# An antibody Fv against a Shewanella DksA/TraR zinc finger protein

The surface covered by this antibody belongs to a DksA/TraR C4-type zinc finger domain-containing protein from Shewanella. It comprises a helix with exposed leucines and glutamines, a neighbouring acidic stretch, and the end of the chain.

Target: MKQADLTSTEKQELLTKLRHELIDLEQQIESIHERSAPVQLDQQAVGRISRIDAIQQQQMAQAGELLMQQHLLRIKQILLEPEEYGICLECGESIGIGRLTIHSIAELCIQCQSEAENS

Starting Fv: VH: EVQLVQSGAEVKKPGSSVKVSCKASGGTFSRRAYSWVRQAPGQGLEWMGGIIPIFDYTNYAQKFQGRVTITADESTSTAYMELSSLRSEDTAVYYCARGEGLRYLGPYSWGQGTLVTVSS VL: NFMLTQPHSVSESPGKTVTISCTRSSGNTGRSLIYWYQQRPGSAPTTVIYRRKKRPSGVPDRFSGSIDSSSNSASLTISGLKTEDEADYYCQSNDNEVLSMVFGGGTKLTVL

A model of the two together, with the target as the first chain:
Amino acid sequence: MKQADLTSTEKQELLTKLRHELIDLEQQIESIHERSAPVQLDQQAVGRISRIDAIQQQQMAQAGELLMQQHLLRIKQILLEPEEYGICLECGESIGIGRLTIHSIAELCIQCQSEAENS
Amino acid sequence: EVQLVQSGAEVKKPGSSVKVSCKASGGTFSRRAYSWVRQAPGQGLEWMGGIIPIFDYTNYAQKFQGRVTITADESTSTAYMELSSLRSEDTAVYYCARGEGLRYLGPYSWGQGTLVTVSS
Amino acid sequence: NFMLTQPHSVSESPGKTVTISCTRSSGNTGRSLIYWYQQRPGSAPTTVIYRRKKRPSGVPDRFSGSIDSSSNSASLTISGLKTEDEADYYCQSNDNEVLSMVFGGGTKLTVL
Repeated sequence: MKQADLTSTEKQELLTKLRHELIDLEQQIESIHERSAPVQLDQQAVGRISRIDAIQQQQMAQAGELLMQQHLLRIKQILLEPEEYGICLECGESIGIGRLTIHSIAELCIQCQSEAENS
Repeated sequence: EVQLVQSGAEVKKPGSSVKVSCKASGGTFSRRAYSWVRQAPGQGLEWMGGIIPIFDYTNYAQKFQGRVTITADESTSTAYMELSSLRSEDTAVYYCARGEGLRYLGPYSWGQGTLVTVSS
Repeated sequence: NFMLTQPHSVSESPGKTVTISCTRSSGNTGRSLIYWYQQRPGSAPTTVIYRRKKRPSGVPDRFSGSIDSSSNSASLTISGLKTEDEADYYCQSNDNEVLSMVFGGGTKLTVL
């Protein structure tokens, strides 16, 4: 079903939400950098298990940061070209307020998203 | 109106590096994705990597990770691709290509290509 | 991590219609933007279809793109074939969440 275009108020509210998400993501990434600093392993540490746990936690933090960086990139792209926000990449129709409220960085309308998932 | 003009052909020895330039005109340089795509003689198109200059964001095809470096210079509106540790199988035409802004990253405009020949 | 498979070559007579397929090995073709490029010998590629079905200004309307989600494929259809259509054709799919491009192996179109 075709969706109505975002009203100016709806668009401004969603863009404001994205700006807050941007700030939150930047803070989370900075926090991960503080925890992901290179681990200095003591050669006489209490056991090999302790060293493995520290390395594993660093690897998990680095993987999580990659996903956050990808999300951050998408928000930055939207905020630099806000006139394109809410327009389906595939068909050019409006994505709609309902979908964007749940999936703030959605790129496809529900119809095109459904076609993409039907394979 | 968009034009991508690449640097000229090069002949290189194995083990050396090559740096190909791609000067863009038309549109905003930094708000576009720039891809590097190569084509060995008689072969198809192969994506090497790309950059979005405004974010200083790069990504490389796994095959080239560690050998390719893609950069951009906003002051000259020029993207660069440097391939190191050259081998004879790196002989190819190297293309730059530009997307349609930040939403549509796929190659749309193409440079004329730069022949790089790797031989002894 | 996917591949795009195209037929190696296709041929057809002037005035007829040809369809070139582009099949994705895994994932969903409908989730990706599909581009088609024409490359004549000795020349750089040029875009004939972008964003799945759109034609750049100057590309004849006898070029069209389509998606078939059931077979996980995209197609380039060229109707009213002309000898000037003889070229190599490549499909390409990109991941809009990550700057990452995959090209098909290319199809040589011969117009007999």

All structures and binding outcomes here are computational predictions, and none has been measured. Residues are numbered sequentially along each chain, not by an antibody scheme.

At the outset, heavy-chain CDR-H2 lies along the target helix from L73 to L80, while CDR-H3 reaches from target Q77 to L89. The light chain meets target Q70, E90, E115 and A116.

## Heavy-chain G101S+Y104G+L105S

In CDR-H3, Y104 rests against target L89, L105 grazes target Q77, and G101 has no lasting contact. The mutant comes out ahead of the starting design in the prediction and is carried forward.

S101 brushes target E81, while G104 and S105 have no regular partners. The antibody shifts, and heavy-chain Y57 gains a hydrogen bond to target Q70. Shedding bulk may let the loop settle differently, but no single substitution can be credited.

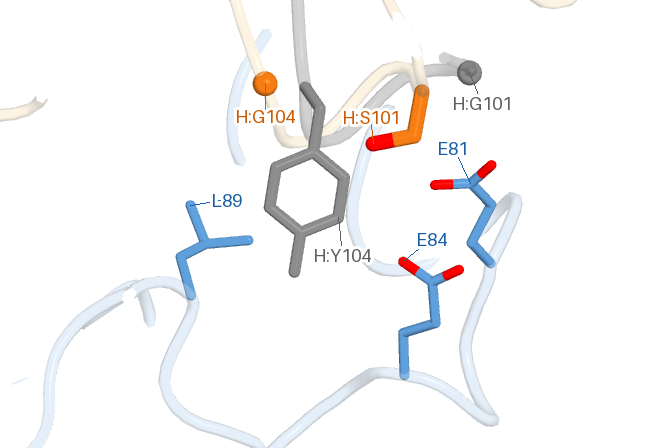
Heavy-chain Y104G and G101S near target E81, E84 and L89, with old side chains gray, new ones orange and target residues blue. In every panel, a dashed line is a polar contact in that particular model; the description keeps to bonds found in a majority of the models.

## Light-chain L33H

L33, in CDR-L1, leans on target L89. With histidine there, the mutant scores about level with the best design so far, and leucine stays.

H33 only skims target E107. Heavy-chain R103 gains contact with target Q77 as heavy-chain L102 loses target L80, so the changes may roughly cancel.

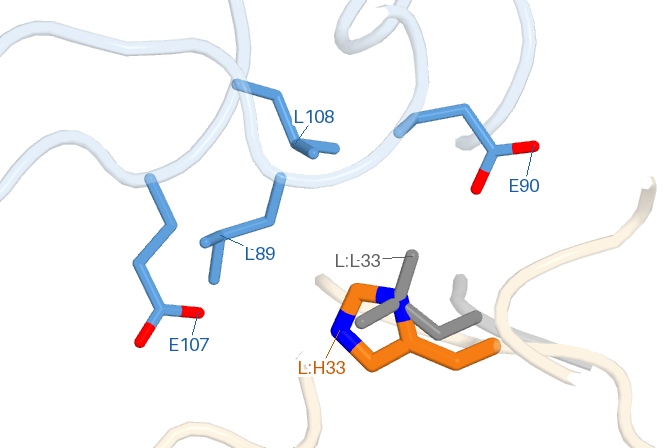
Light-chain L33H with target L89, E90, E107 and L108.

## Heavy-chain I54M

I54, in CDR-H2, makes a hydrophobic contact with target L80. The methionine mutant scores below the best design so far and is dropped.

It cannot be placed reliably on the target, so contacts offer no explanation. A compact, branched side chain may suit this spot better than a long, flexible one.

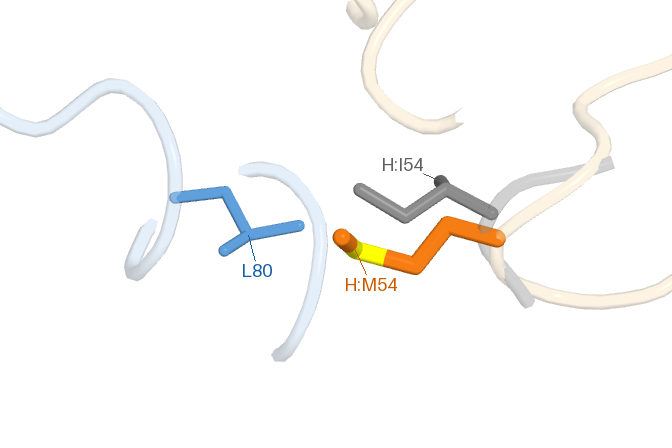
Heavy-chain I54M beside target L80.

## Heavy-chain Y57N + light-chain S32M+E97T

Heavy-chain Y57 hydrogen-bonds to target Q70 and covers L73. Light-chain S32 sits against target A116, and light-chain E97 grazes target Q70 and R74. The prediction is essentially unchanged, and the substitutions are not kept.

N57 retains a faint touch on target L73, while M32 and T97 make no sustained contact. Heavy-chain R31 regains a hydrogen bond to the target L80 backbone, which may offset some losses.

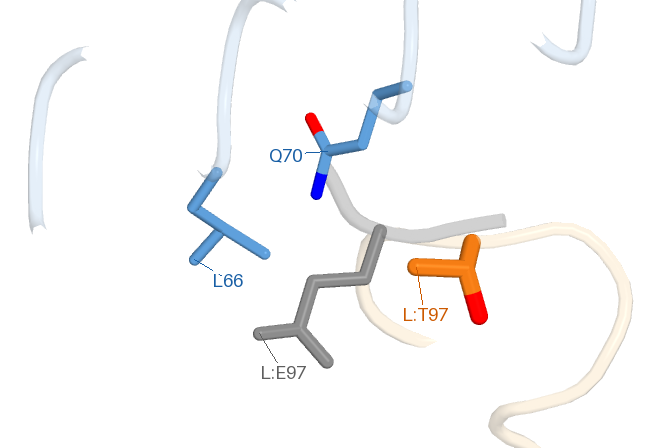
Light-chain E97T with target L66 and Q70.

## Heavy-chain S101G

This substitution restores the original glycine where serine lightly touches target E81. It scores above the best design so far and is adopted.

Glycine itself has no regular partner, but heavy-chain R31 now hydrogen-bonds to the backbone of target L80, and light-chain R51 to that of target L89. The benefit is probably indirect, with glycine allowing a loop shape that helps other residues engage.

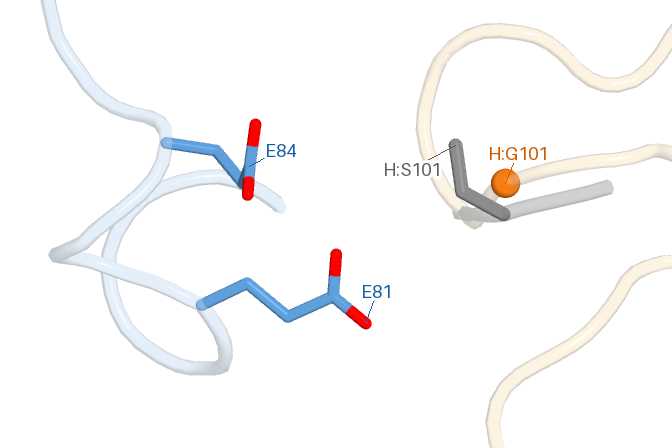
Heavy-chain S101G near target E81 and E84.

## Heavy-chain G104R + light-chain D95L

Neither G104 in CDR-H3 nor D95 in CDR-L3 consistently touches the target. The mutant comes out ahead in the prediction and becomes the best design so far.

R104 lies against target L89 and hydrogen-bonds to its backbone, taking over from light-chain R51. Light-chain S32 gains a hydrogen bond to target E90, and light-chain R24 one to the target A116 backbone. Arginine plausibly fits because its aliphatic stem can meet leucine while its tip donates a hydrogen bond. L95 stays off the target but could influence loop shape, so the credit belongs to the pair.

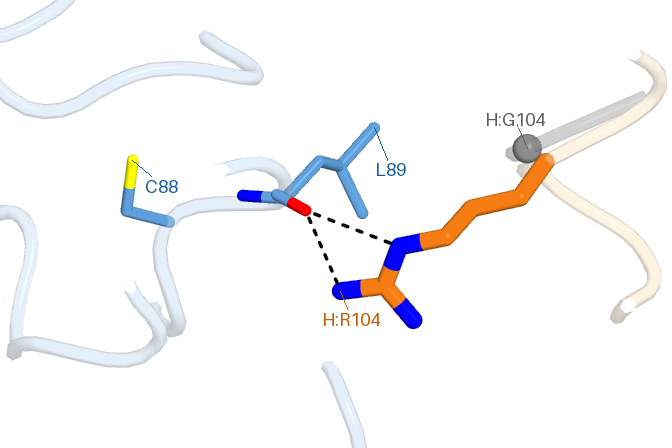
Heavy-chain G104R with target C88 and L89.

## Heavy-chain R31V + light-chain R52H

Heavy-chain R31, in CDR-H1, touches target L80 and hydrogen-bonds to its backbone. Light-chain R52, in CDR-L2, forms salt bridges with target E90 and E115. Replacing both puts the mutant far behind in the prediction, and the arginines stay.

V31 loses touch with the target, and H52 meets E90 without the salt bridges. Valine has no side-chain donor, and histidine is shorter than arginine and mostly neutral, so either loss could be responsible.

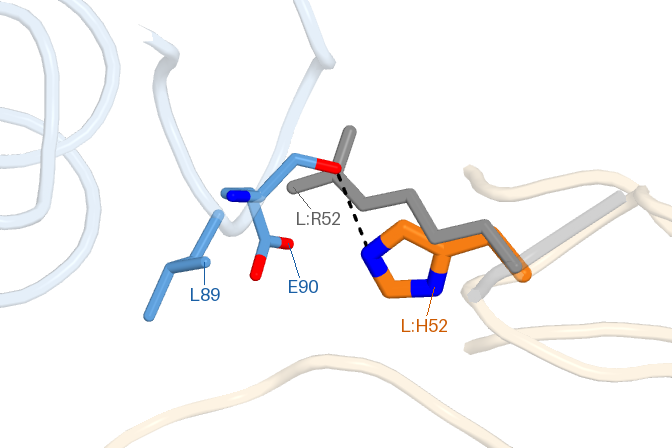
Light-chain R52H near target L89 and E90, with the old binder laid onto the new pose.

## Heavy-chain I52W + light-chain S32G

Heavy-chain I52, in CDR-H2, just reaches target Q77, while light-chain S32 hydrogen-bonds to target E90. This mutant scores below the best design so far and is set aside.

Tryptophan makes fuller contact with target Q77, but heavy-chain L102 loses its packing there, and glycine gives up the bond to E90. The large ring may displace a useful neighbour, though the missing hydroxyl could also matter.

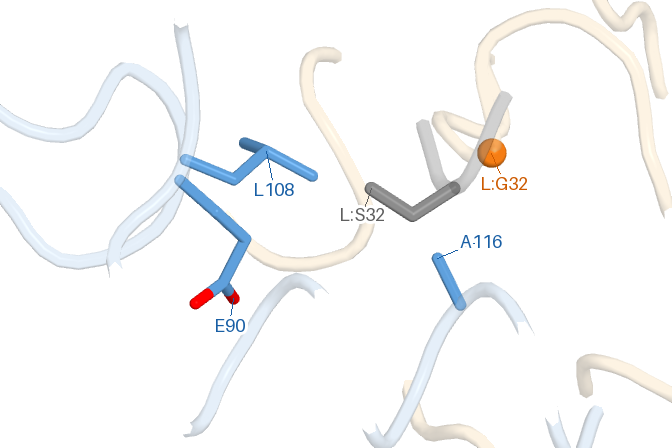
Light-chain S32G with target E90, L108 and A116.

## Light-chain T29I+L95P

T29, in CDR-L1, rests on target E117, whereas L95 has no regular target partner. The pair comes out behind in the prediction and is not retained.

Neither new residue engages the target, and the hydrogen bonds from light-chain R24 and heavy-chain R104 to the target backbone disappear. Isoleucine may suit the acidic tail poorly, or proline may distort CDR-L3.

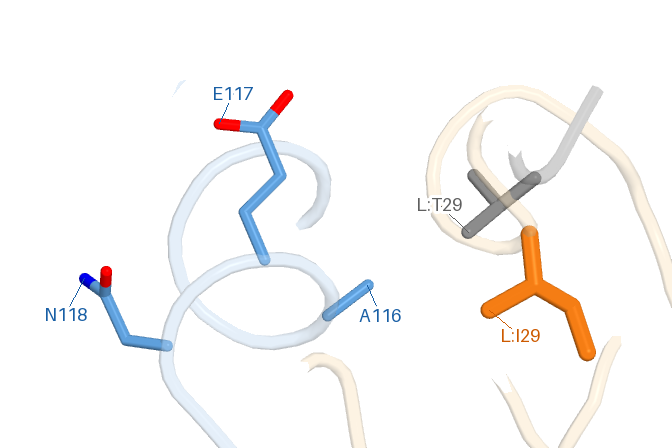
Light-chain T29I near target A116, E117 and N118.

## Heavy-chain Y57T

Here the tyrosine spanning target Q70 and L73 is replaced on its own. The mutant scores far below the best design so far, so Y57 remains.

No dependable arrangement of the complex emerges. Threonine probably cannot span the same distance, yet asparagine is tolerated in the earlier combined mutant. Loss of the ring is therefore an incomplete explanation, and threonine's branching or the different surrounding sequence may contribute.

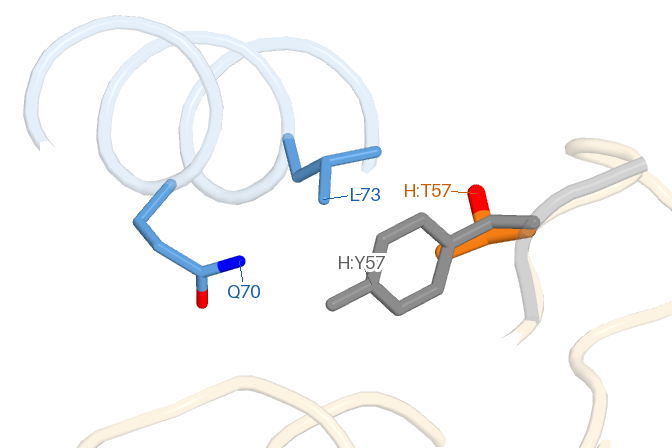
Heavy-chain Y57T near target Q70 and L73, with the mutant laid onto the earlier design's pose.

## Heavy-chain R103Y + light-chain G27S+L33Y

Heavy-chain R103 nestles among target Q77, I78 and L89. Light-chain G27 and L33 have no persistent contacts at this stage. In the prediction the mutant falls far behind, and it is discarded.

Y103 meets target R74, Q77 and E107 instead. Y33 skims target L89, E90 and L108, and S27 stays clear. Heavy-chain L102 loses its hydrogen bond to target Q77 and its contact with L80 and E81, suggesting that a disturbed CDR-H3 accounts for part of the cost.

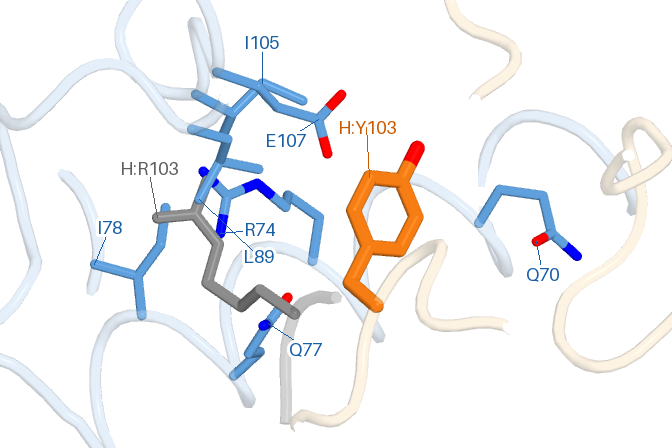
Heavy-chain R103Y among target R74, Q77, I78, L89 and E107.

## Heavy-chain L102Y + light-chain R52N

Heavy-chain L102 fits against target Q77, L80 and E81, with its backbone hydrogen-bonded to Q77. Light-chain R52 pairs with target E90 and E115. The mutant scores far below the best design so far, and neither substitution is kept.

Its position on the target is too uncertain to assign contacts. Tyrosine could crowd the helix, and asparagine removes a complementary charge, but these effects cannot be separated.

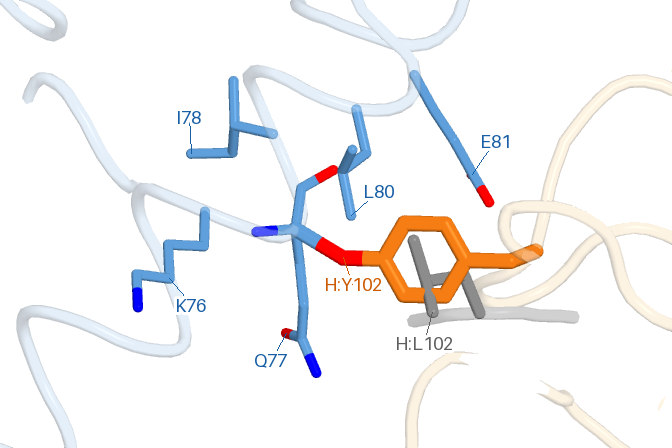
Heavy-chain L102Y with target K76, Q77, I78, L80 and E81.

## Heavy-chain R103H+R104K + light-chain T29P

Heavy-chain R103 contacts target Q77, I78 and L89, heavy-chain R104 bonds to the L89 backbone, and light-chain T29 touches target E117. The combination comes out far behind in the prediction and is dropped.

H103 keeps the same neighbours and adds a hydrogen bond to the target Q77 backbone. K104 stays against target L89 but trades the backbone bond for a salt bridge with E84. P29 disengages, and light-chain S32 loses its bond to target E90. These mixed changes do not readily explain so large a drop, although proline may unsettle CDR-L1.

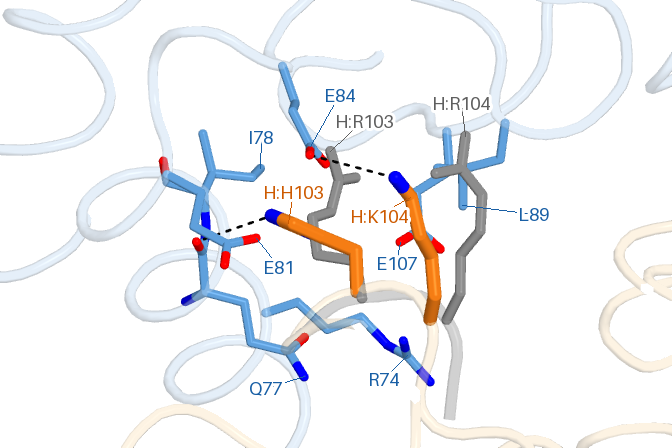
Heavy-chain R103H and R104K with target Q77, I78, E84 and L89.

## Heavy-chain R104Y + light-chain T29I+L95D

Heavy-chain R104, which holds target L89, and light-chain L95, which has no target partner, revert to their starting identities. Light-chain T29, against target E117, again becomes isoleucine. The result scores far below the best design so far and is not adopted.

Y104 still touches target L89 but lacks the backbone hydrogen bond, while I29 and D95 stay off the surface. The larger loss than with light-chain T29I+L95P suggests that one or both reversions matter.

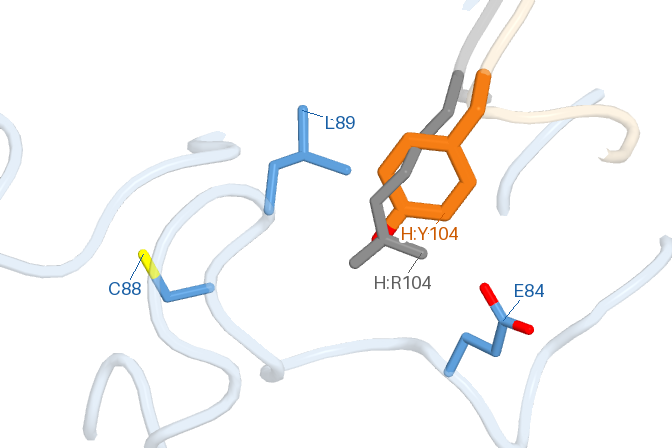
Heavy-chain R104Y near target E84, C88 and L89.

## Heavy-chain Y57T + light-chain L33S

Heavy-chain Y57 engages target Q70 and L73, while light-chain L33 has no lasting contact. This mutant lands far behind in the prediction, leaving the best design so far in place.

T57 no longer holds the helix, S33 hydrogen-bonds to target E90, and the antibody shifts. CDR-H3 gains salt bridges to target E84 and E107, but heavy-chain L102 leaves target Q77. Given its effect alone, Y57T is the likely cause.

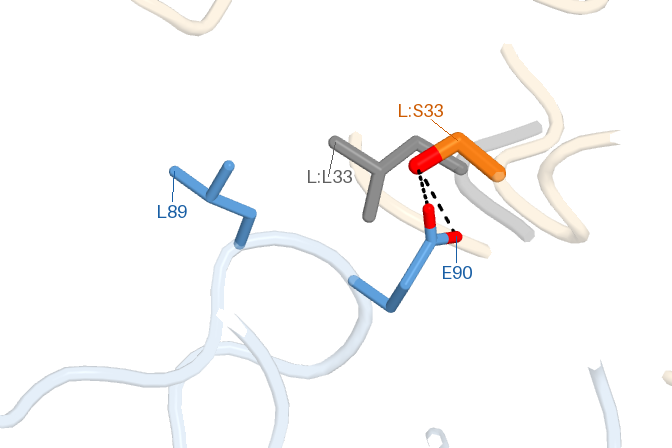
Light-chain L33S near target L89 and E90, with the old binder laid onto the new pose.

## Heavy-chain Y104R+L105S + light-chain D95L

These net substitutions define the best design overall, which scores far above the starting Fv. Its interface is predicted with moderate confidence.

Final Fv: VH: EVQLVQSGAEVKKPGSSVKVSCKASGGTFSRRAYSWVRQAPGQGLEWMGGIIPIFDYTNYAQKFQGRVTITADESTSTAYMELSSLRSEDTAVYYCARGEGLRRSGPYSWGQGTLVTVSS VL: NFMLTQPHSVSESPGKTVTISCTRSSGNTGRSLIYWYQQRPGSAPTTVIYRRKKRPSGVPDRFSGSIDSSSNSASLTISGLKTEDEADYYCQSNLNEVLSMVFGGGTKLTVL

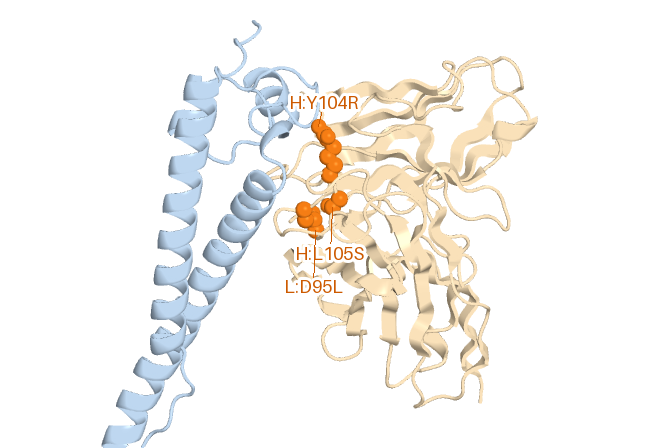
The whole final complex, with the target pale blue, the binder pale orange and side chains that differ from the start as orange spheres.

## What this target wants from a binder

Along the target helix from Q70 to L80, the predictions favor a hydrophobic face edged with hydrogen bonds, supplied by heavy-chain I54, F55, Y57 and L102. Single substitutions support isoleucine over methionine at heavy-chain 54, tyrosine over threonine at 57, and glycine over serine at 101. F55 is untested.

Around this face, they favor arginines: heavy-chain R31 at target L80, heavy-chain R103 and R104 around target L89, and light-chain R52 at target E90 and E115. Small polar residues, light-chain T29 and S32, meet target E117 and E90. These preferences come from combined substitutions and are individually less certain.

The predictions disfavor mutants that put aromatic rings at heavy-chain 52, 102 or 103, or proline at light-chain 29 or 95. Extra salt bridges to target E84 recur in mutants that come out behind, so they appear to be a poor exchange for close fit along the helix and a hydrogen bond to the target L89 backbone.